Substitutions in an antibody against a heavy-metal-associated domain

The binder covers a patch of helix and neighboring loops on a heavy-metal-associated domain-containing protein from Acidobacteriota, a surface that mixes charged, polar and hydrophobic side chains. All structures and outcomes here are computed predictions, and real binding may differ.

Target sequence: MRENVVTRLIAPEVVCDGCVNSIKKALSNIKGISKIDVEIQTKTVTIEHSPEITKGQISKALEEIGYSTQ

Starting antibody Fv: VH: EVQLVESGGGLVKPGGSLKLSCAASGFTFSDYEMSWVRQTPEKRLEWVAMISRDGSEKYYPDSVKGRFTISRDNAKNTLYLQMSSLRSEDTAMYYCARDNGLGDFEYWGQGTLVTVSS VL: DIQMTQSPASQSASLGESVTITCLASQTVFDELAWYQQKPGKSPQLLIYAADKLADGVPSRFSGSGSGTKFSFKISSLQAEDFVSYYCQQYFYRAKTFGGGTKLEIK

Predicted complex (target, then binder):
């Protein structure tokens, strides 16, 4: 069994439910992502995914819909 | 009842500046994201600025980035749009709009007309 | 920016008929699409959000459907007040974009 990896990103522009909905939909479209948590108070996007998915792919997906990541 | 009342529109020459205001009432202003949306003489609708509830995050399309600044004063229940380096293509009716929290706009003001002309 | 292509630009119809307006998104917007009505001299009013959900107080003769890139807006049993303009808007992308509009005219 390949172990899933957890990636955490800071997205400072996450301030609303619409932001959360769009991020979850964009990331859910990526095969290999199993869990997505977005916390507005901490601006943190937490993703559980298979190891072949990279932090760069996740960041690029968020940037394409308008959210910068740190 | 939710009310949004824009003001500050007028005639300005290219390269000029103008500051729009939107007075909000009938709701807790600081709980909502706000946007400016404009309608051109050709009747096209264009979103031009967004501001977060506390004013800390702002977002603009490329067409106005660097020329327009959205701001808010939550103590005065007022939204602002500072426009500079105005061009003829900025001629439009400017609407203040309240975000439903999802990105669609349920409440709009009546608009204030900005005309940029020599 | 994502482009929203709305068609037709204008449509003629008679009272009591049904009409359908289409929006095409250049990339998926999932179900994050709204429809607005705009009467002459007035600001837009939200009719449909989330592609198919009626906003409060909107008559049931208005409906929306679609997901992804293709969306339809339908008015059944046209009333005199329905002969105005309509716009779609995507709100999936942070930069919101609107369709070019459809003017509905009485025949």
């Amino acid at each position: 069994m390949r172990e899933n990896v957890v990636t955490r990103l800071i997205a400072p522009e996450v301030v609303c439910d619409g932001c959360v909905n769009s991020i979850k939909k964009a990331l859910s479209n990526i095969k290999g992502i199993s869990k997505i948590d977005v916390e507005i108070q901490t601006k943190t996007v937490t993703i559980e995914h298979s190891p072949e998915i990279t932090k760069g792919q996740i960041s690029k997906a968020l940037e394409e819909i308008g959210y910068s990541t740190q | 009842e939710v009310q949004l009342v824009e003001s500050g529109g007028g005639l300005v020459k290219p390269g000029g500046s103008l500051k729009l205001s939107c007075a909000a009432s009938g709701f807790t202003f600081s709980d909502y994201e706000m946007s400016w949306v404009r309608q051109t003489p050709e009747k096209r609708l264009e979103w031009v600025a967004m501001i977060s509830r506390d004013g800390s995050e702002k977002y603009y399309p490329d067409s106005v980035k660097g020329r327009f600044t959205i701001s808010r004063d939550n103590a005065k229940n007022t939204l602002y749009l500072q426009m500079s380096s105005l061009r003829s293509e900025d001629t439009a009716m400017y609407y203040c709009a309240r975000d439903n929290g999802l990105g669609d706009f349920e409440y709009w003001g009546q608009g204030t007309l900005v005309t940029v002309s020599s | 920016d994502i482009q929203m292509t709305q068609s037709p630009a204008s449509q003629s119809a008679s009272l009591g008929e049904s009409v359908t307006i289409t929006c095409l998104a250049s990339q998926t917007v999932f179900d994050e699409l709204a429809w607005y009505q705009q009467k002459p001299g007035k600001s837009p009013q939200l009719l449909i959000y989330a592609a198919d959900k009626l906003a409060d107080g909107v008559p049931s003769r208005f409906s929306g459907s679609g997901s992804g890139t293709k969306f339809s807006f339908k008015i059944s049993s046209l009333q005199a007040e329905d002969f105005v303009s309509y716009y779609c808007q995507q709100y999936f992308y942070r930069a919101k974009t609107f369709g070019g509009g459809t003017k509905l005219e009485i025949k």

Binder residues carry H: for the heavy chain or L: for the light chain, and target residues have no prefix. Numbering runs sequentially along each chain. Each candidate is built from and compared with the current lead, initially the starting design.

We begin with F to K at position L:30, in CDR-L1, where the ring rests against K25 and N29 on a target helix. This presumably makes the binder inferior to the current lead. The model cannot place the variant reliably. Losing the ring may be the cause, perhaps along with putting a positive charge beside K25.

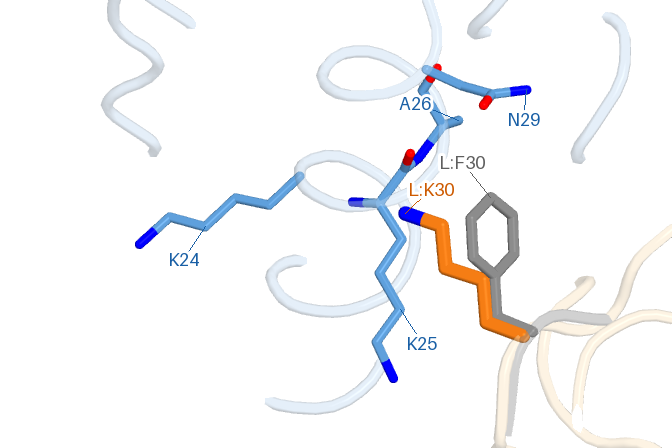
F to K at L:30, overlaid on the earlier design's pose near K24, K25, A26 and N29, with the old side chain gray, the new one orange and target residues blue. Each close-up shows one of several predicted models, with close polar atoms joined by dashes; the text counts only contacts that most of the models share.

Next comes E to V at position H:57, in CDR-H2, where the glutamate touches the like-charged E13. The candidate is a stronger predicted hit and becomes the current lead. Valine contacts both E13 and V15, so it probably relieves repulsion while adding hydrophobic contact.

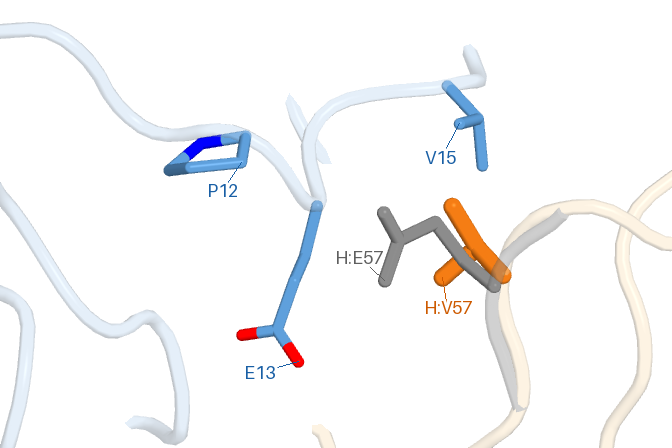
E to V at H:57, with P12, E13 and V15.

In CDR-L3, Y to F at position L:93 alters a residue lying against E64 and I65. Predicted engagement of the target stays about the same, and the tyrosine is kept. Phenylalanine touches only I65, suggesting that the hydroxyl and the E64 contact add little.

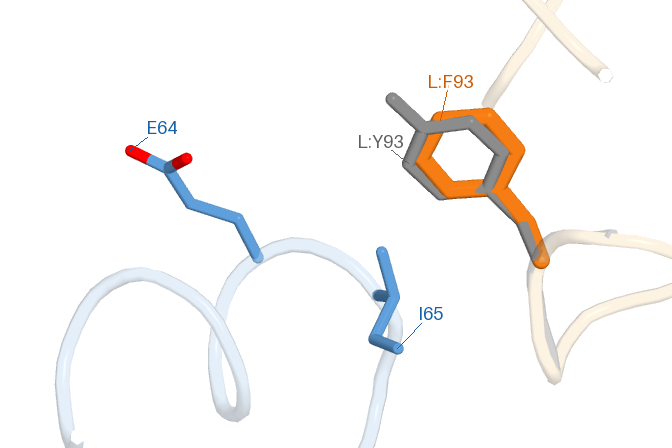
Y to F at L:93, with E64 and I65.

With F to N at position L:30, a small amide replaces the ring beside K25 and N29. Predicted binding deteriorates sharply, and no dependable pose emerges. Asparagine is neutral, so charge repulsion cannot be the whole story here.

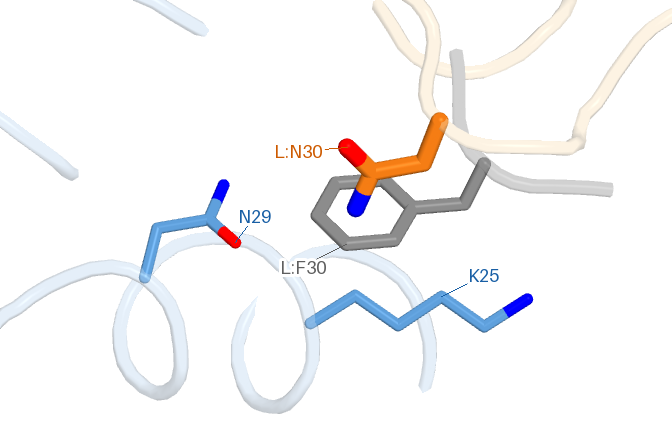
F to N at L:30, with K25 and N29.

F to L at position L:30 offers K25 and N29 an aliphatic side chain in place of the ring. This presumably leaves the binder far inferior to the current lead. Its placement is uncertain, and hydrophobicity alone seems insufficient.

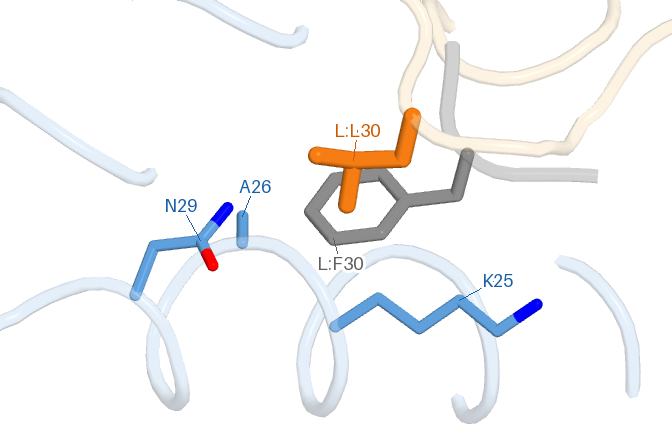
F to L at L:30, with K25, A26 and N29.

F to R at position L:30 exchanges the same ring, against K25 and N29, for a long, charged side chain. The candidate is a much weaker predicted hit, again without a trustworthy pose. The common thread is probably the loss of a broad aromatic face, which suits the hydrocarbon stem of a lysine such as K25.

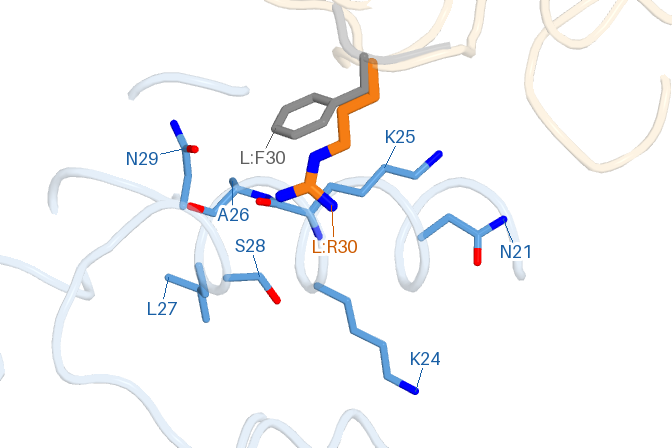
F to R at L:30, overlaid on the earlier design's pose near N21 and K24 through N29.

Y to L at position L:93 removes the ring that meets E64 and I65. Modelled engagement wanes. Leucine still reaches I65, as phenylalanine does, so the difference may lie in how well a flat ring covers that residue.

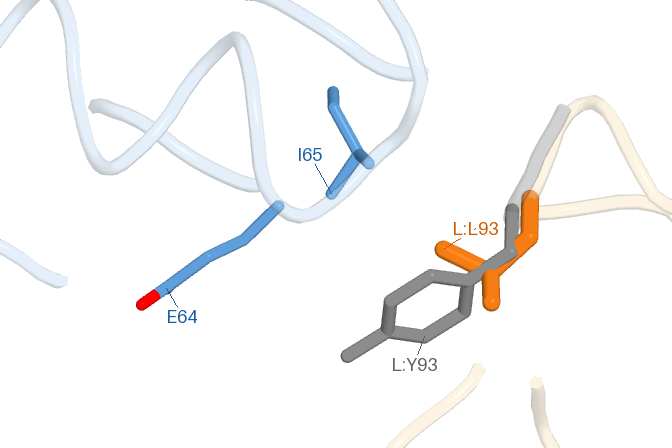
Y to L at L:93, with E64 and I65.

F to Y at position L:92 changes a CDR-L3 residue that sits against S22, A26 and I65 and hydrogen-bonds to S22 through its backbone. Binding is expected to persist essentially unchanged, so phenylalanine stays. Tyrosine keeps these contacts and adds a hydrogen bond to the A26 backbone. That bond may only repay the cost of taking the hydroxyl out of water.

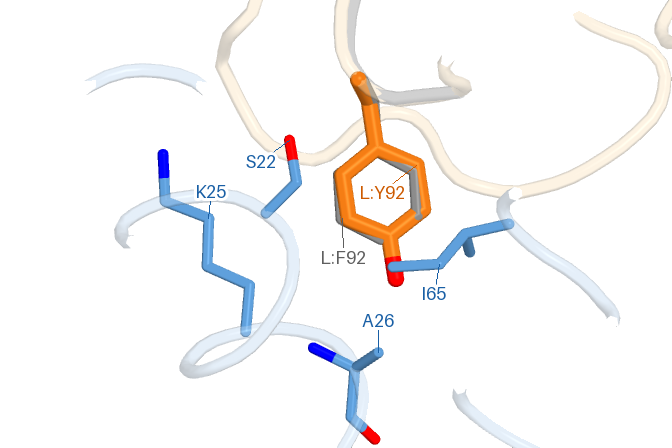
F to Y at L:92, with S22, K25, A26 and I65.

One candidate combines G to F at position H:101 with F to L at position L:92. The CDR-H3 glycine makes a backbone-to-backbone hydrogen bond with G18, while L:F92 meets S22, A26 and I65. The pair presumably makes the binder far inferior to the current lead, and the model finds no convincing arrangement. Crowding near G18 or loss of the L:92 ring could be responsible, but their effects cannot be separated.

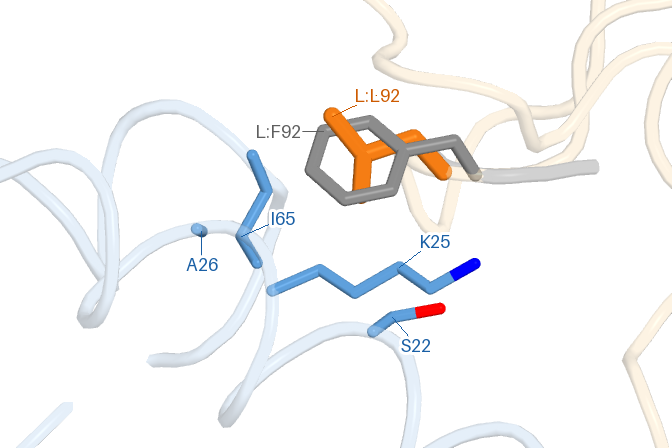
F to L at L:92, with S22, K25, A26 and I65.

In CDR-H1, E to W at position H:33 replaces a glutamate touching C16 on a target loop. This gives a much weaker predicted hit. The pose becomes unreliable, possibly because the indole is too bulky for the space.

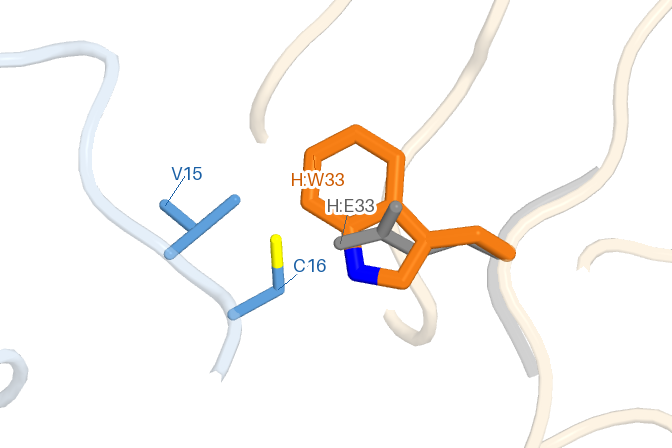
E to W at H:33, with V15 and C16.

E to L at position H:33 replaces that same glutamate against C16. Predicted engagement intensifies, and this candidate becomes the current lead. Leucine keeps the C16 contact. Cysteine is fairly hydrophobic, so it likely prefers a nonpolar neighbor to a carboxylate, provided that neighbor is modest in size.

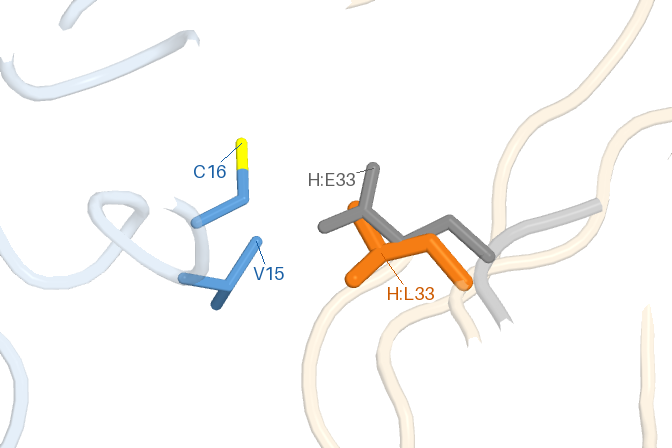
E to L at H:33, with V15 and C16.

On this new background, Y to F at position L:93 again alters the residue against E64 and I65. Binding probably remains about the same, and the current lead stands. The ring retains only the I65 contact, which again appears sufficient.

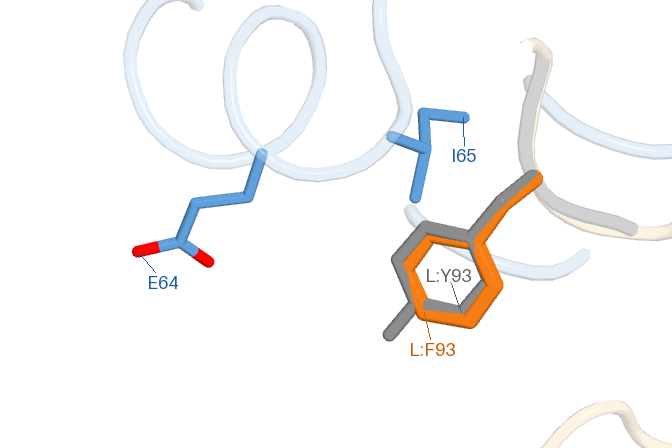
Y to F at L:93 on the updated background, with E64 and I65.

Y to L at position L:93 is also revisited, replacing the tyrosine beside E64 and I65. It presumably makes the binder far inferior to the current lead. Leucine still touches I65, and the contacts do not explain why the penalty is larger now. Both backgrounds point to a preference for an aromatic ring.

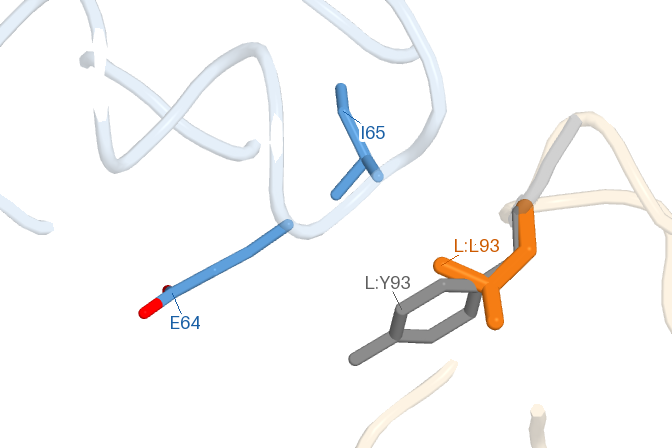
Y to L at L:93 on the updated background, with E64 and I65.

Another candidate pairs R to K at position H:53, in CDR-H2, with N to S at position H:100, in CDR-H3. In the current lead, H:R53 hydrogen-bonds to the V15 backbone, while H:N100 has no consistent contact with the target. The result is a stronger predicted hit, and both substitutions are carried forward. Neither new residue holds a stable contact, so the contacts do not explain the gain, and neither substitution can be credited alone.

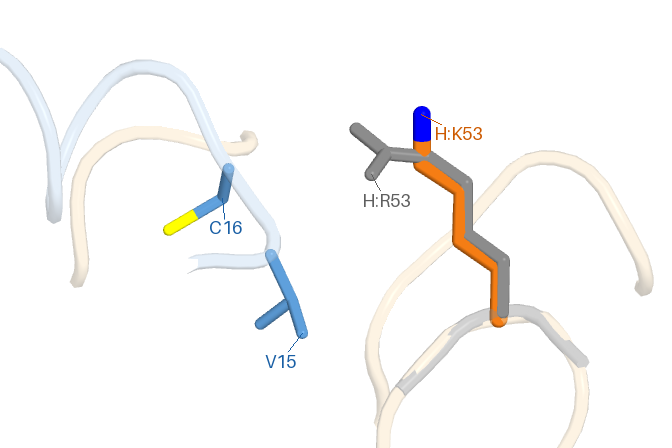
R to K at H:53, with V15 and C16.

D to W at position L:31 replaces a CDR-L1 aspartate that forms a salt bridge with K25. Modelled engagement falls steeply. Tryptophan leans on K25, as L:F92 now does, but the salt bridge is gone, along with the L:F30 contact with N29 and the L:E32 hydrogen bond to S22. Extra packing apparently cannot make up for the lost charge pairing and disturbed neighbors.

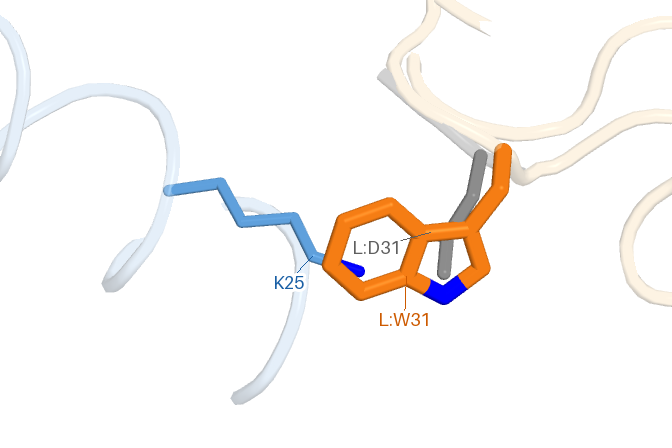
D to W at L:31, with K25.

G to Y at position H:101 comes together with Y to P at position L:91. The glycine backbone now hydrogen-bonds to the backbones of D17 and G18, while L:Y91 only grazes S22. Predicted binding deteriorates greatly. H:Y101 keeps the G18 bond but not the D17 bond, and proline still just brushes S22. H:L102 loses D17 and L:E32 loses its bond to S22, although H:L33 gains V15 and L:F92 gains K25. Either the added bulk or the rigid proline could be shifting the loops.

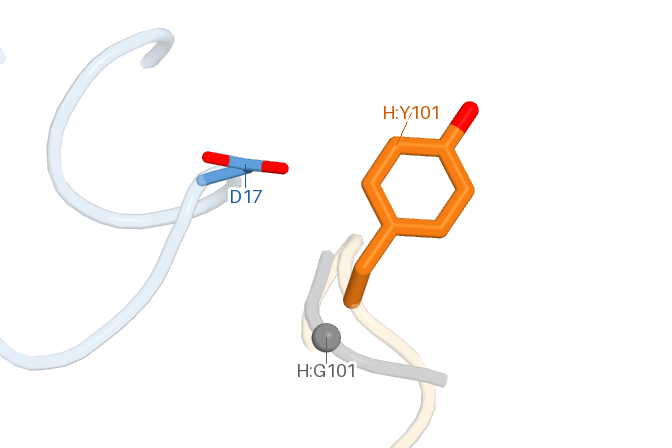
G to Y at H:101, with D17.

F to W at position L:92 enlarges the ring set against S22, A26 and I65. This presumably leaves the binder far inferior to the current lead, and no reliable pose is found. Since tyrosine is tolerated, the site may fit a single ring but not the wider indole.

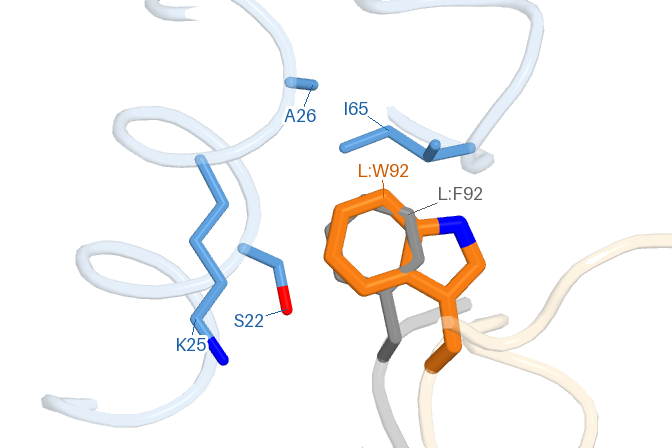
F to W at L:92, with S22, K25, A26 and I65.

R to I at position L:94 changes a CDR-L3 arginine that lies against E13, G66 and Y67. Its side chain forms a salt bridge with E13 and hydrogen-bonds to the G66 backbone, while its own backbone bonds to that of I65. The candidate is a weaker predicted hit. Isoleucine preserves the packing and the I65 bond but loses the salt bridge and the G66 bond, which likely explains the decline. Nearby, H:V57 loses E13, H:Y59 picks it up, and H:L33 reaches V15.

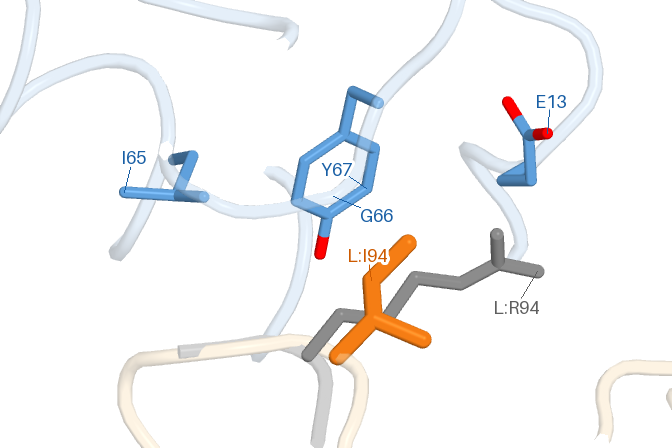
R to I at L:94, with E13, I65, G66 and Y67.

The best design overall carries E to L at H:33, R to K at H:53, E to V at H:57 and N to S at H:100, with the light chain unchanged. It is predicted to bind far better than the starting design, and its interface is modelled with confidence.

Final sequence: VH: EVQLVESGGGLVKPGGSLKLSCAASGFTFSDYLMSWVRQTPEKRLEWVAMISKDGSVKYYPDSVKGRFTISRDNAKNTLYLQMSSLRSEDTAMYYCARDSGLGDFEYWGQGTLVTVSS VL: DIQMTQSPASQSASLGESVTITCLASQTVFDELAWYQQKPGKSPQLLIYAADKLADGVPSRFSGSGSGTKFSFKISSLQAEDFVSYYCQQYFYRAKTFGGGTKLEIK

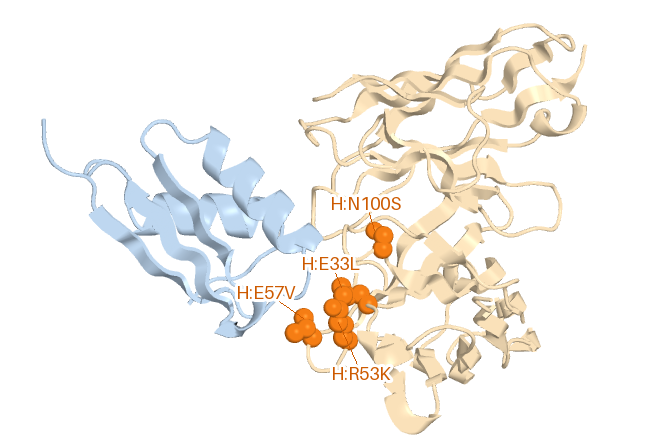
The final complex, with the target pale blue, the binder pale orange and side chains that differ from the start shown as orange spheres.

Against the target loop bearing E13, V15 and C16, the predictions favor modest nonpolar side chains: valine at H:57 and leucine at H:33, rather than glutamate at either or tryptophan at H:33. H:S52 also meets V15, while H:G101 and H:L102 hold the start of the helix at D17 and G18. Glycine is the cautious choice at H:101, though its replacements appear only in pairs. H:K53 and H:S100 are likewise supported only together.

On the light chain, the predictions favor aromatic rings against the helices: phenylalanine at L:30, and phenylalanine or tyrosine at L:92 and L:93. They also favor complementary charges, with L:D31 and the untested L:E32 facing K25, and L:R94 facing E13. They argue against removing the rings at L:30 and L:93, enlarging L:92 to tryptophan, or trading the salt bridges at L:31 and L:94 for hydrophobic contact.